# Nanobody against archaeal elongation factor 1-beta: reading the interface change by change

The target is elongation factor 1-beta from Candidatus Pacearchaeota, a protein of the translation machinery. The surface considered here mixes very different chemistries. Its strands carry greasy residues (M9, I43, A44, L47) beside polar or charged ones (K7, Q76, S77, E79), and its loops add S11, S12, P13, E14 and the aromatic F45. The problem is to bury the greasy part without stranding the polar and charged groups around it.

Target sequence: MIIAQLKVMPSSPEDDLTKIESNVTKKLEELEAKLHKNERQPIAFGLNALIFTILWPDKRSLDIVEEEIAKIDNVQSAEIIDARRAVG

The binder is a nanobody, a single antibody domain that reaches its target mostly through three loops, CDR1, CDR2 and CDR3. Residues are numbered sequentially along each chain, not by an antibody scheme.

Starting nanobody: EVQLVESGGGLVQTGGSLRLSCTASGSDYKVIVIGWYRQVPGTQYELVAGIFATGGLMYEDSVKGRFTISRDNAKNTLYLQMNSLKPEDTGMYYCAGIYLGIDGVSWGQGTQVTVSS

In the starting model, the binder's V33, Y37, L47, F52, M58 and A96 gather around the target's F45 and its neighbours. I98 and V105 lie against I43, I32 rests on Q76, and D103 forms a salt bridge with K7. Structures and binding calls on this page all come out of structure prediction; none of them is a measurement. Each step below is compared with the working design, the best version up to that point.

## 1. Y29->H and G56->Y

Two changes arrive together. Y29 is in CDR1 and G56 in CDR2, and neither has a steady contact with the target beforehand.

The pair is predicted to be beneficial, and both changes are carried into the working design. H29 still finds no steady partner. Y56 lies against the target's S12, P13 and E14 and hydrogen-bonds to E14, while the binder's F52 now also reaches F45. The new contacts at position 56 probably contribute, since a tyrosine offers both an aromatic face and a polar group where glycine has no side chain. The two changes are not separated, though, so H29 could matter too.

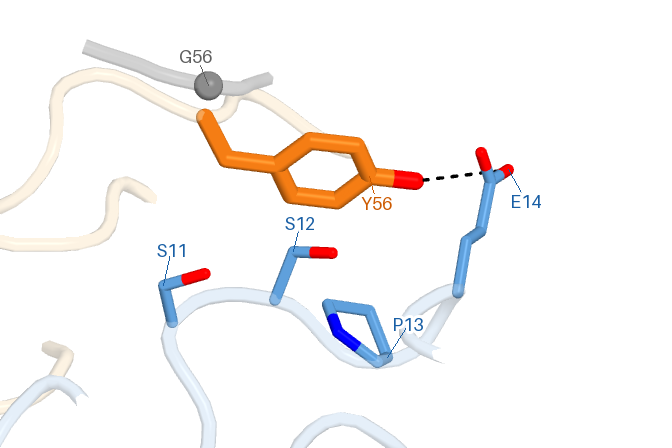
Close-up of G56->Y with the target's S11, S12, P13 and E14; the old side chain is gray, the new one orange and the target's residues blue. Here and below, any dashes link polar atoms that lie close in one sampled model; the description keeps to bonds found in a majority of the models.

## 2. I32->S and T54->D

I32, in CDR1, rests on the target's M9. T54, in CDR2, contacts S11 and Q76 and hydrogen-bonds to the backbone of S11. Both are replaced at once.

The double change is predicted to bind worse, and the working design stays as it was. S32 gives up the greasy contact with M9 for a hydrogen bond to Q76, and D54 loses its steady contacts altogether. The binder's L100 picks up Q76 and S77, which evidently does not make up the difference. Losing contacts at both positions may explain the drop, but the shares cannot be divided.

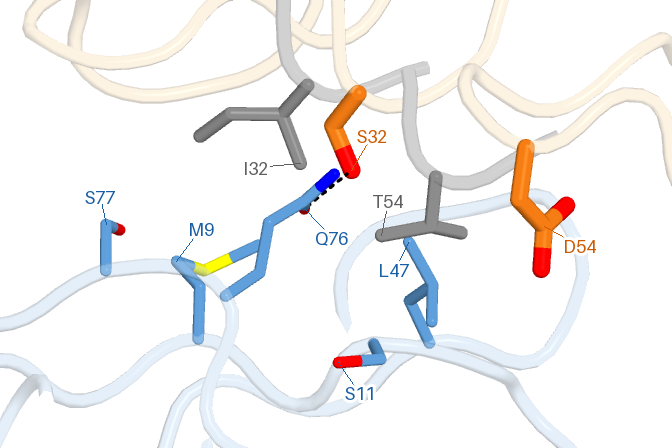
Close-up of I32->S and T54->D with the target's M9, S11, L47, Q76 and S77.

## 3. G50->I

G50 opens CDR2 and only just meets the target's F45. Isoleucine puts a bulky, branched side chain there.

The change is predicted to be strongly deleterious and is not kept. The model no longer places the binder dependably, so there are no new contacts to interpret. A likely reason is size: the spot beside F45 may have no room for a branched side chain.

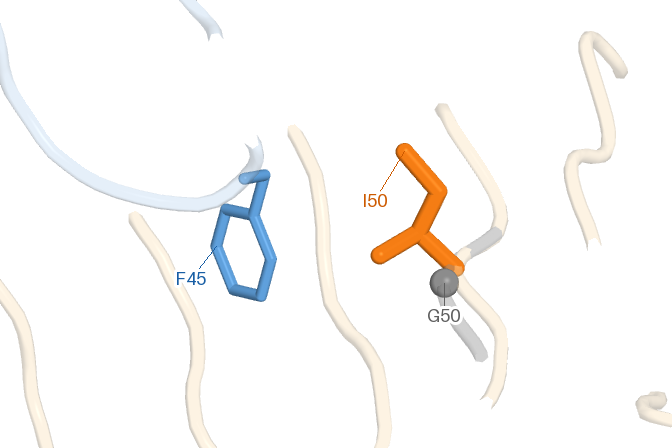
Close-up of G50->I with the target's F45.

## 4. V33->Y

V33, in CDR1, presses against the target's F45. Tyrosine is larger, aromatic and carries a hydroxyl.

Predicted affinity is far lower, and V33 stays. Again the binder's placement becomes unreliable in the model, which leaves the contacts of Y33 unknown. Tyrosine could in principle stack on a phenylalanine, so the simplest inference is that its bulk does not fit here.

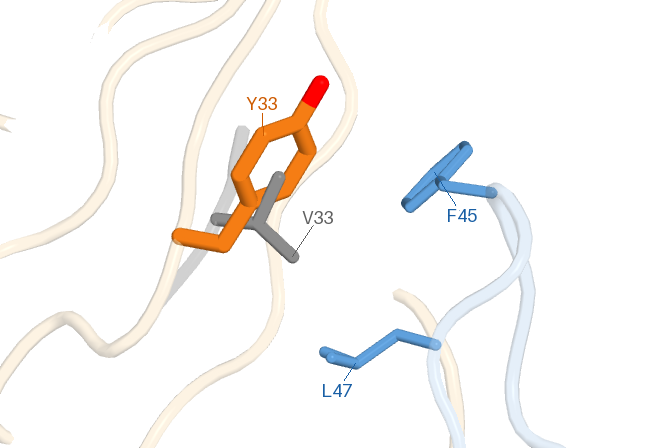
Close-up of V33->Y with the target's F45 and L47.

## 5. I98->K

I98, in CDR3, sits against the target's I43. Lysine swaps a greasy side chain for a long, positively charged one.

The change is expected to make little difference, and the working design keeps I98. K98 still contacts I43 and adds M9, but it comes close to the target's K7, which has the same charge. The extra contact and the repulsion may roughly cancel.

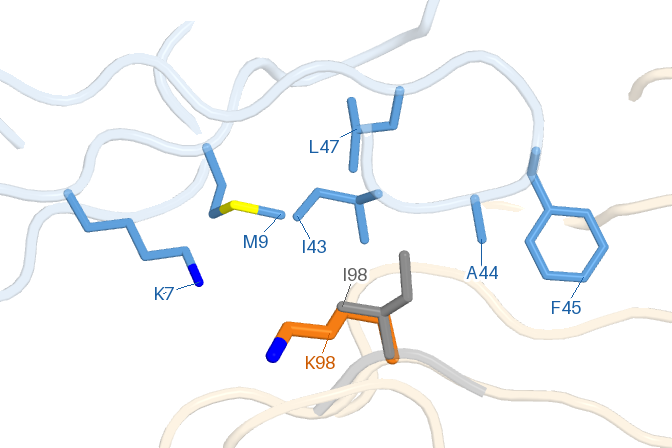
Close-up of I98->K with the target's K7, M9, I43, A44, F45 and L47.

## 6. G35->I

G35 is in CDR1, at the edge of contact with the target's F45. The change gives it a branched, greasy side chain.

Binding is predicted to be much worse, so glycine remains. No trustworthy arrangement of the complex comes out of the model. Isoleucine's greasy character should be compatible with F45, which points to added size as the likelier problem.

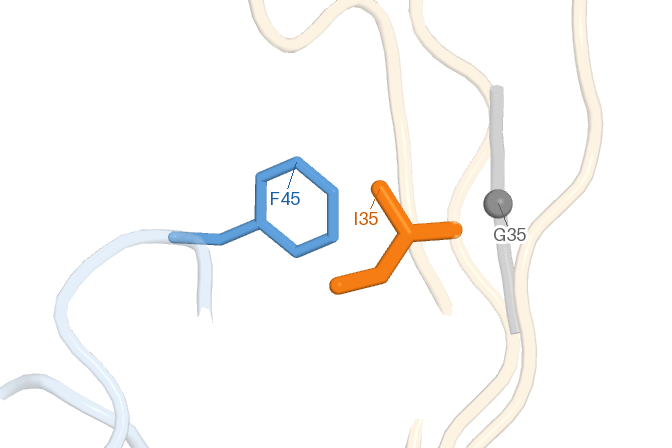
Close-up of G35->I with the target's F45.

## 7. I34->F and Y56->H

I34, in CDR1, has only marginal contact with the target's F45. Y56, carried since step 1, covers S12, P13 and E14 and hydrogen-bonds to E14. Both change together.

The modelled interaction gets weaker, and neither change is adopted. F34 meets F45 as slightly as I34 did. H56 keeps S12 but loses P13, E14 and the hydrogen bond. That loss is a plausible cause, histidine being smaller than tyrosine, yet F34 cannot be cleared while the two are tested as a pair.

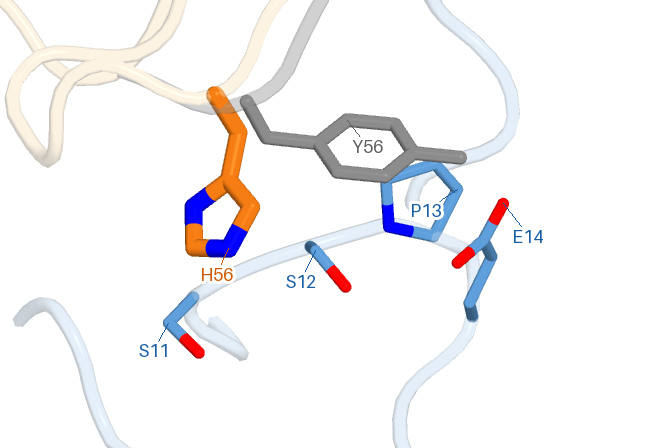
Close-up of Y56->H with the target's S11, S12, P13 and E14.

## 8. F52->Y

F52, in CDR2, lies against the target's S12, P13, F45 and L47. Tyrosine keeps the aromatic ring and adds a hydroxyl.

This change is predicted to bind better, and Y52 joins the working design. It holds on to P13, F45 and L47, lets go of S12, and its side chain hydrogen-bonds to the backbone of F45. Elsewhere in the binder, V33 gains L47 while M58 loses F45. The added polar group probably helps by giving a mostly greasy contact a hydrogen bond as well.

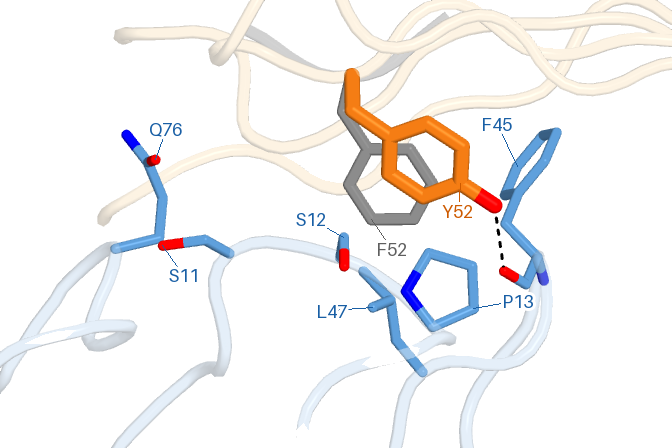
Close-up of F52->Y with the target's S11, S12, P13, F45, L47 and Q76.

## 9. M58->R

M58, in CDR2, now rests on the target's P13. Arginine replaces a flexible greasy side chain with a long, charged one.

The result is predicted to be neutral, and M58 is retained. R58 no longer lies on P13 but hydrogen-bonds to the backbone of F45. One kind of contact appears to be traded for another of similar worth.

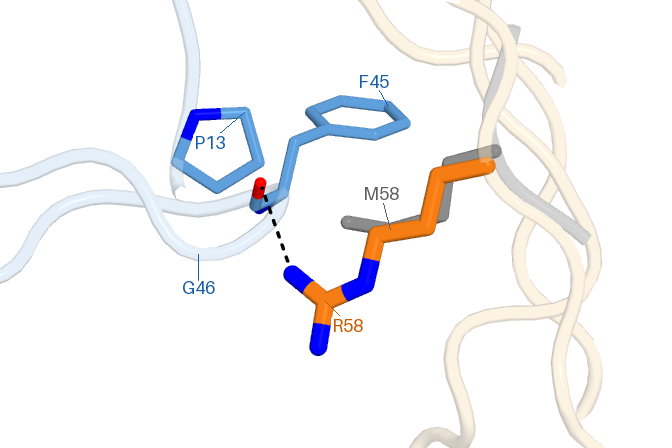
Close-up of M58->R with the target's P13, F45 and G46.

## 10. G35->A

Position 35 comes up again, with glycine still grazing the target's F45. Alanine adds just one methyl group, the smallest side chain that can be put there.

Even so, the change is expected to hurt badly, and it is dropped. The model loses any firm placement of the binder, as it does with isoleucine in step 6. If size is the issue, the tolerance here is very tight.

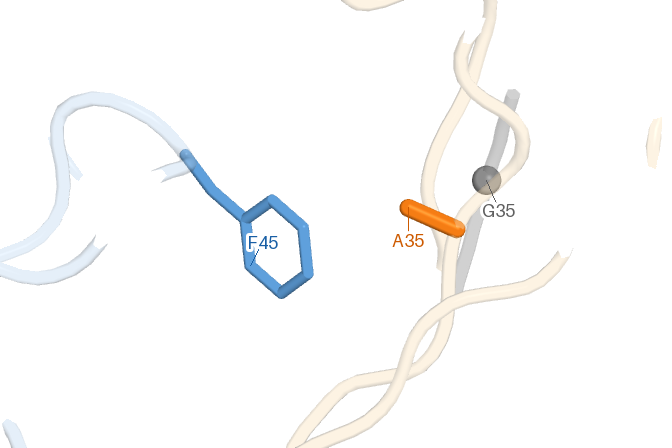
Close-up of G35->A with the target's F45.

## 11. G35->F

The same glycine, with the same slight contact with the target's F45, is now replaced by a large aromatic residue.

Predicted affinity is much lower, and G35 stays in the working design. Once more there is no dependable pose to read. Small, branched and aromatic side chains all fare badly at this position, which fits the inference that there is no space for a side chain.

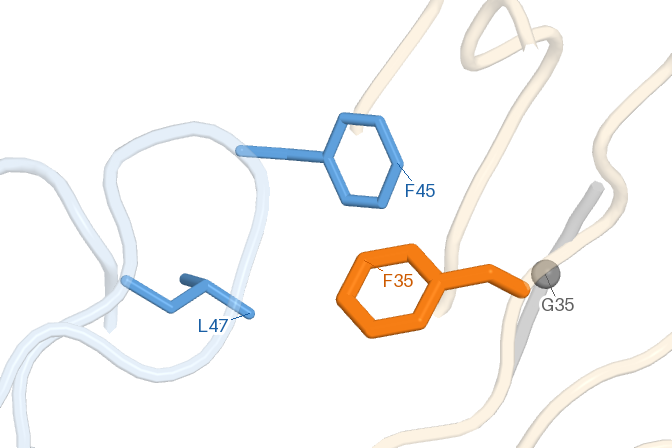
Close-up of G35->F with the target's F45 and L47.

## 12. L100->W

L100, in CDR3, lightly touches the target's S77 and E79. Tryptophan is far larger and aromatic.

The change is predicted to be deleterious, and L100 is kept. W100 actually makes a firmer contact with S77, so the contacts do not explain the loss. A big greasy ring may simply suit this polar edge poorly.

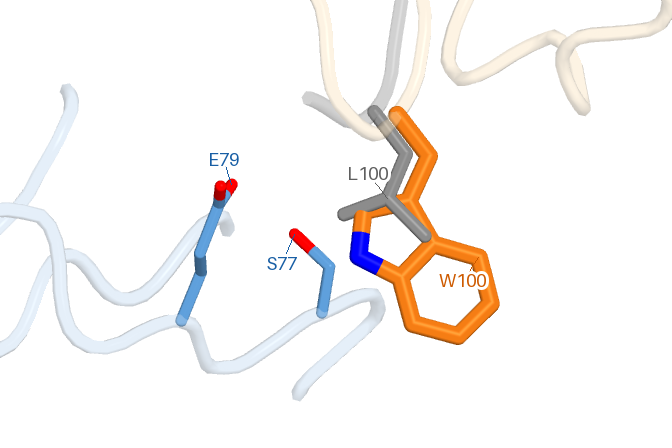
Close-up of L100->W with the target's S77 and E79.

## 13. L100->K

The starting point is the same L100, still lightly touching the target's S77 and E79. Lysine is long and positively charged.

Here the modelled interaction gets stronger, and K100 enters the working design. It lies against S77, and the backbone of the neighbouring G101 now hydrogen-bonds to E79. A positive charge near the acidic E79 is plausibly favourable, although the model shows no salt bridge between them.

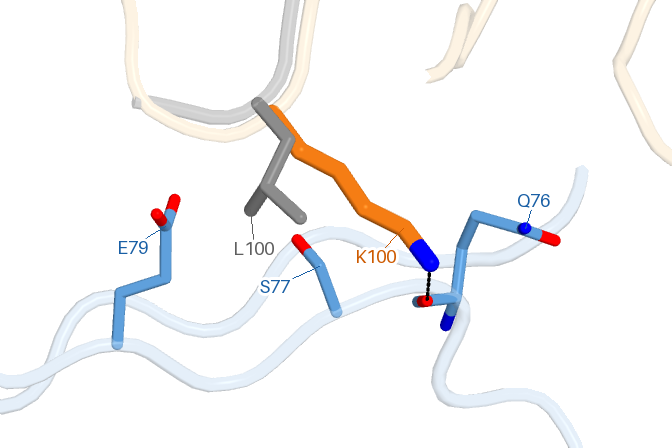
Close-up of L100->K with the target's Q76, S77 and E79.

## 14. G97->D

G97, in CDR3, has a faint contact with the target's F45. Aspartate brings both a side chain and a negative charge.

The change is predicted to be severely deleterious, and glycine is kept. The binder has no reliable position in the model. A charged group next to a greasy aromatic ring is a likely mismatch, but added size could be to blame as well.

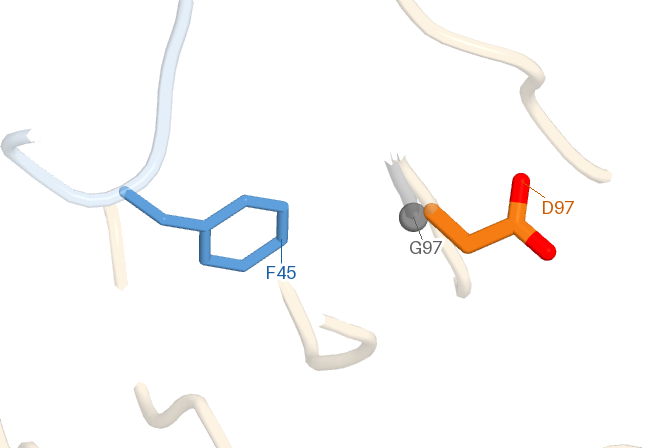
Close-up of G97->D with the target's F45.

## 15. I34->T

I34, in CDR1, is still at the margin of the target's F45. Threonine is similar in shape but smaller and more polar.

Predicted affinity is about the same, and the working design keeps I34. T34 makes the same marginal contact as before. With so little touching the target here, polarity probably matters little.

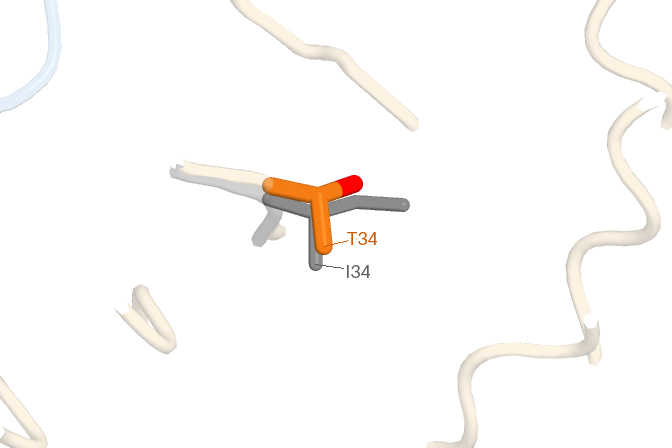
Close-up of I34->T, with no target residue near enough to be drawn.

## 16. I32->W and Y56->N

I32 now contacts the target's M9 and Q76, while Y56 covers S12, P13 and E14 and hydrogen-bonds to E14. Both are replaced together.

The pair is predicted to bind far worse, and neither change is kept. W32 holds M9 and Q76 and even adds S77, but N56 has no steady contact left and the binder's K100 lets go of S77. The emptied position 56 is a reasonable suspect, since asparagine is small and lacks an aromatic ring. The tryptophan may share the blame.

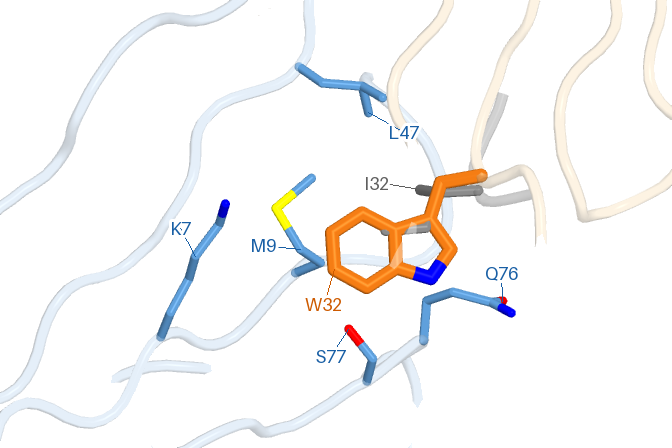
Close-up of I32->W with the target's K7, M9, L47, Q76 and S77.

## The resulting design

The best design is the working design as it stands after step 13. It carries Y29->H, G56->Y, F52->Y and L100->K, and is predicted to bind far better than the starting nanobody.

Final nanobody: EVQLVESGGGLVQTGGSLRLSCTASGSDHKVIVIGWYRQVPGTQYELVAGIYATGYLMYEDSVKGRFTISRDNAKNTLYLQMNSLKPEDTGMYYCAGIYKGIDGVSWGQGTQVTVSS

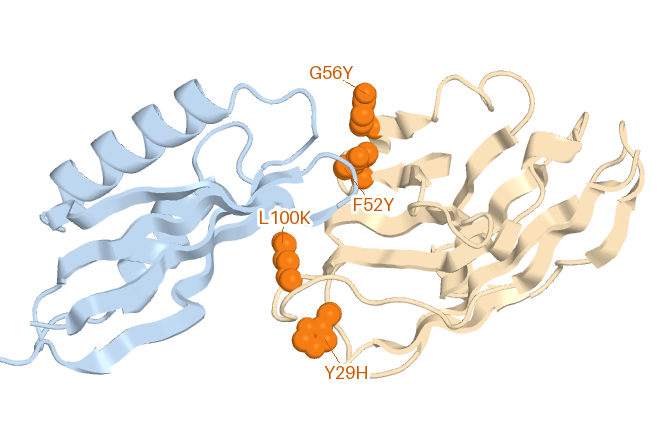
The whole final complex, with the target in pale blue, the binder in pale orange and the side chains that differ from the start as orange spheres.

## What this target wants from a binder

The predictions favor a compact, mostly greasy surface around the target's F45. The binder's V33, Y37, L47, Y52 and A96 provide it, with Y37 and Y52 also hydrogen-bonding to the backbone of F45. At position 52, an aromatic ring with a hydroxyl is preferred to the plain ring.

Small residues matter just as much. G35 tolerates none of the three replacements tried, and G50 and G97 each fail with the single one tested. V33 does not accept tyrosine. Bulk close to F45 is best avoided.

Around S12, P13 and E14, a tyrosine at position 56 looks valuable. Every step that adds or removes it includes a second change, so this lesson is likely but not isolated. The same caution covers I32 on M9 and Q76, and T54 on S11: keeping them is the safer choice.

At the edge near S77 and E79, position 100 favors a long, positively charged side chain over a greasy one, and a large aromatic does worse. Positions 34, 58 and 98 are more forgiving: threonine, arginine and lysine, respectively, are predicted to be neutral there, leaving some freedom to adjust the binder's other properties.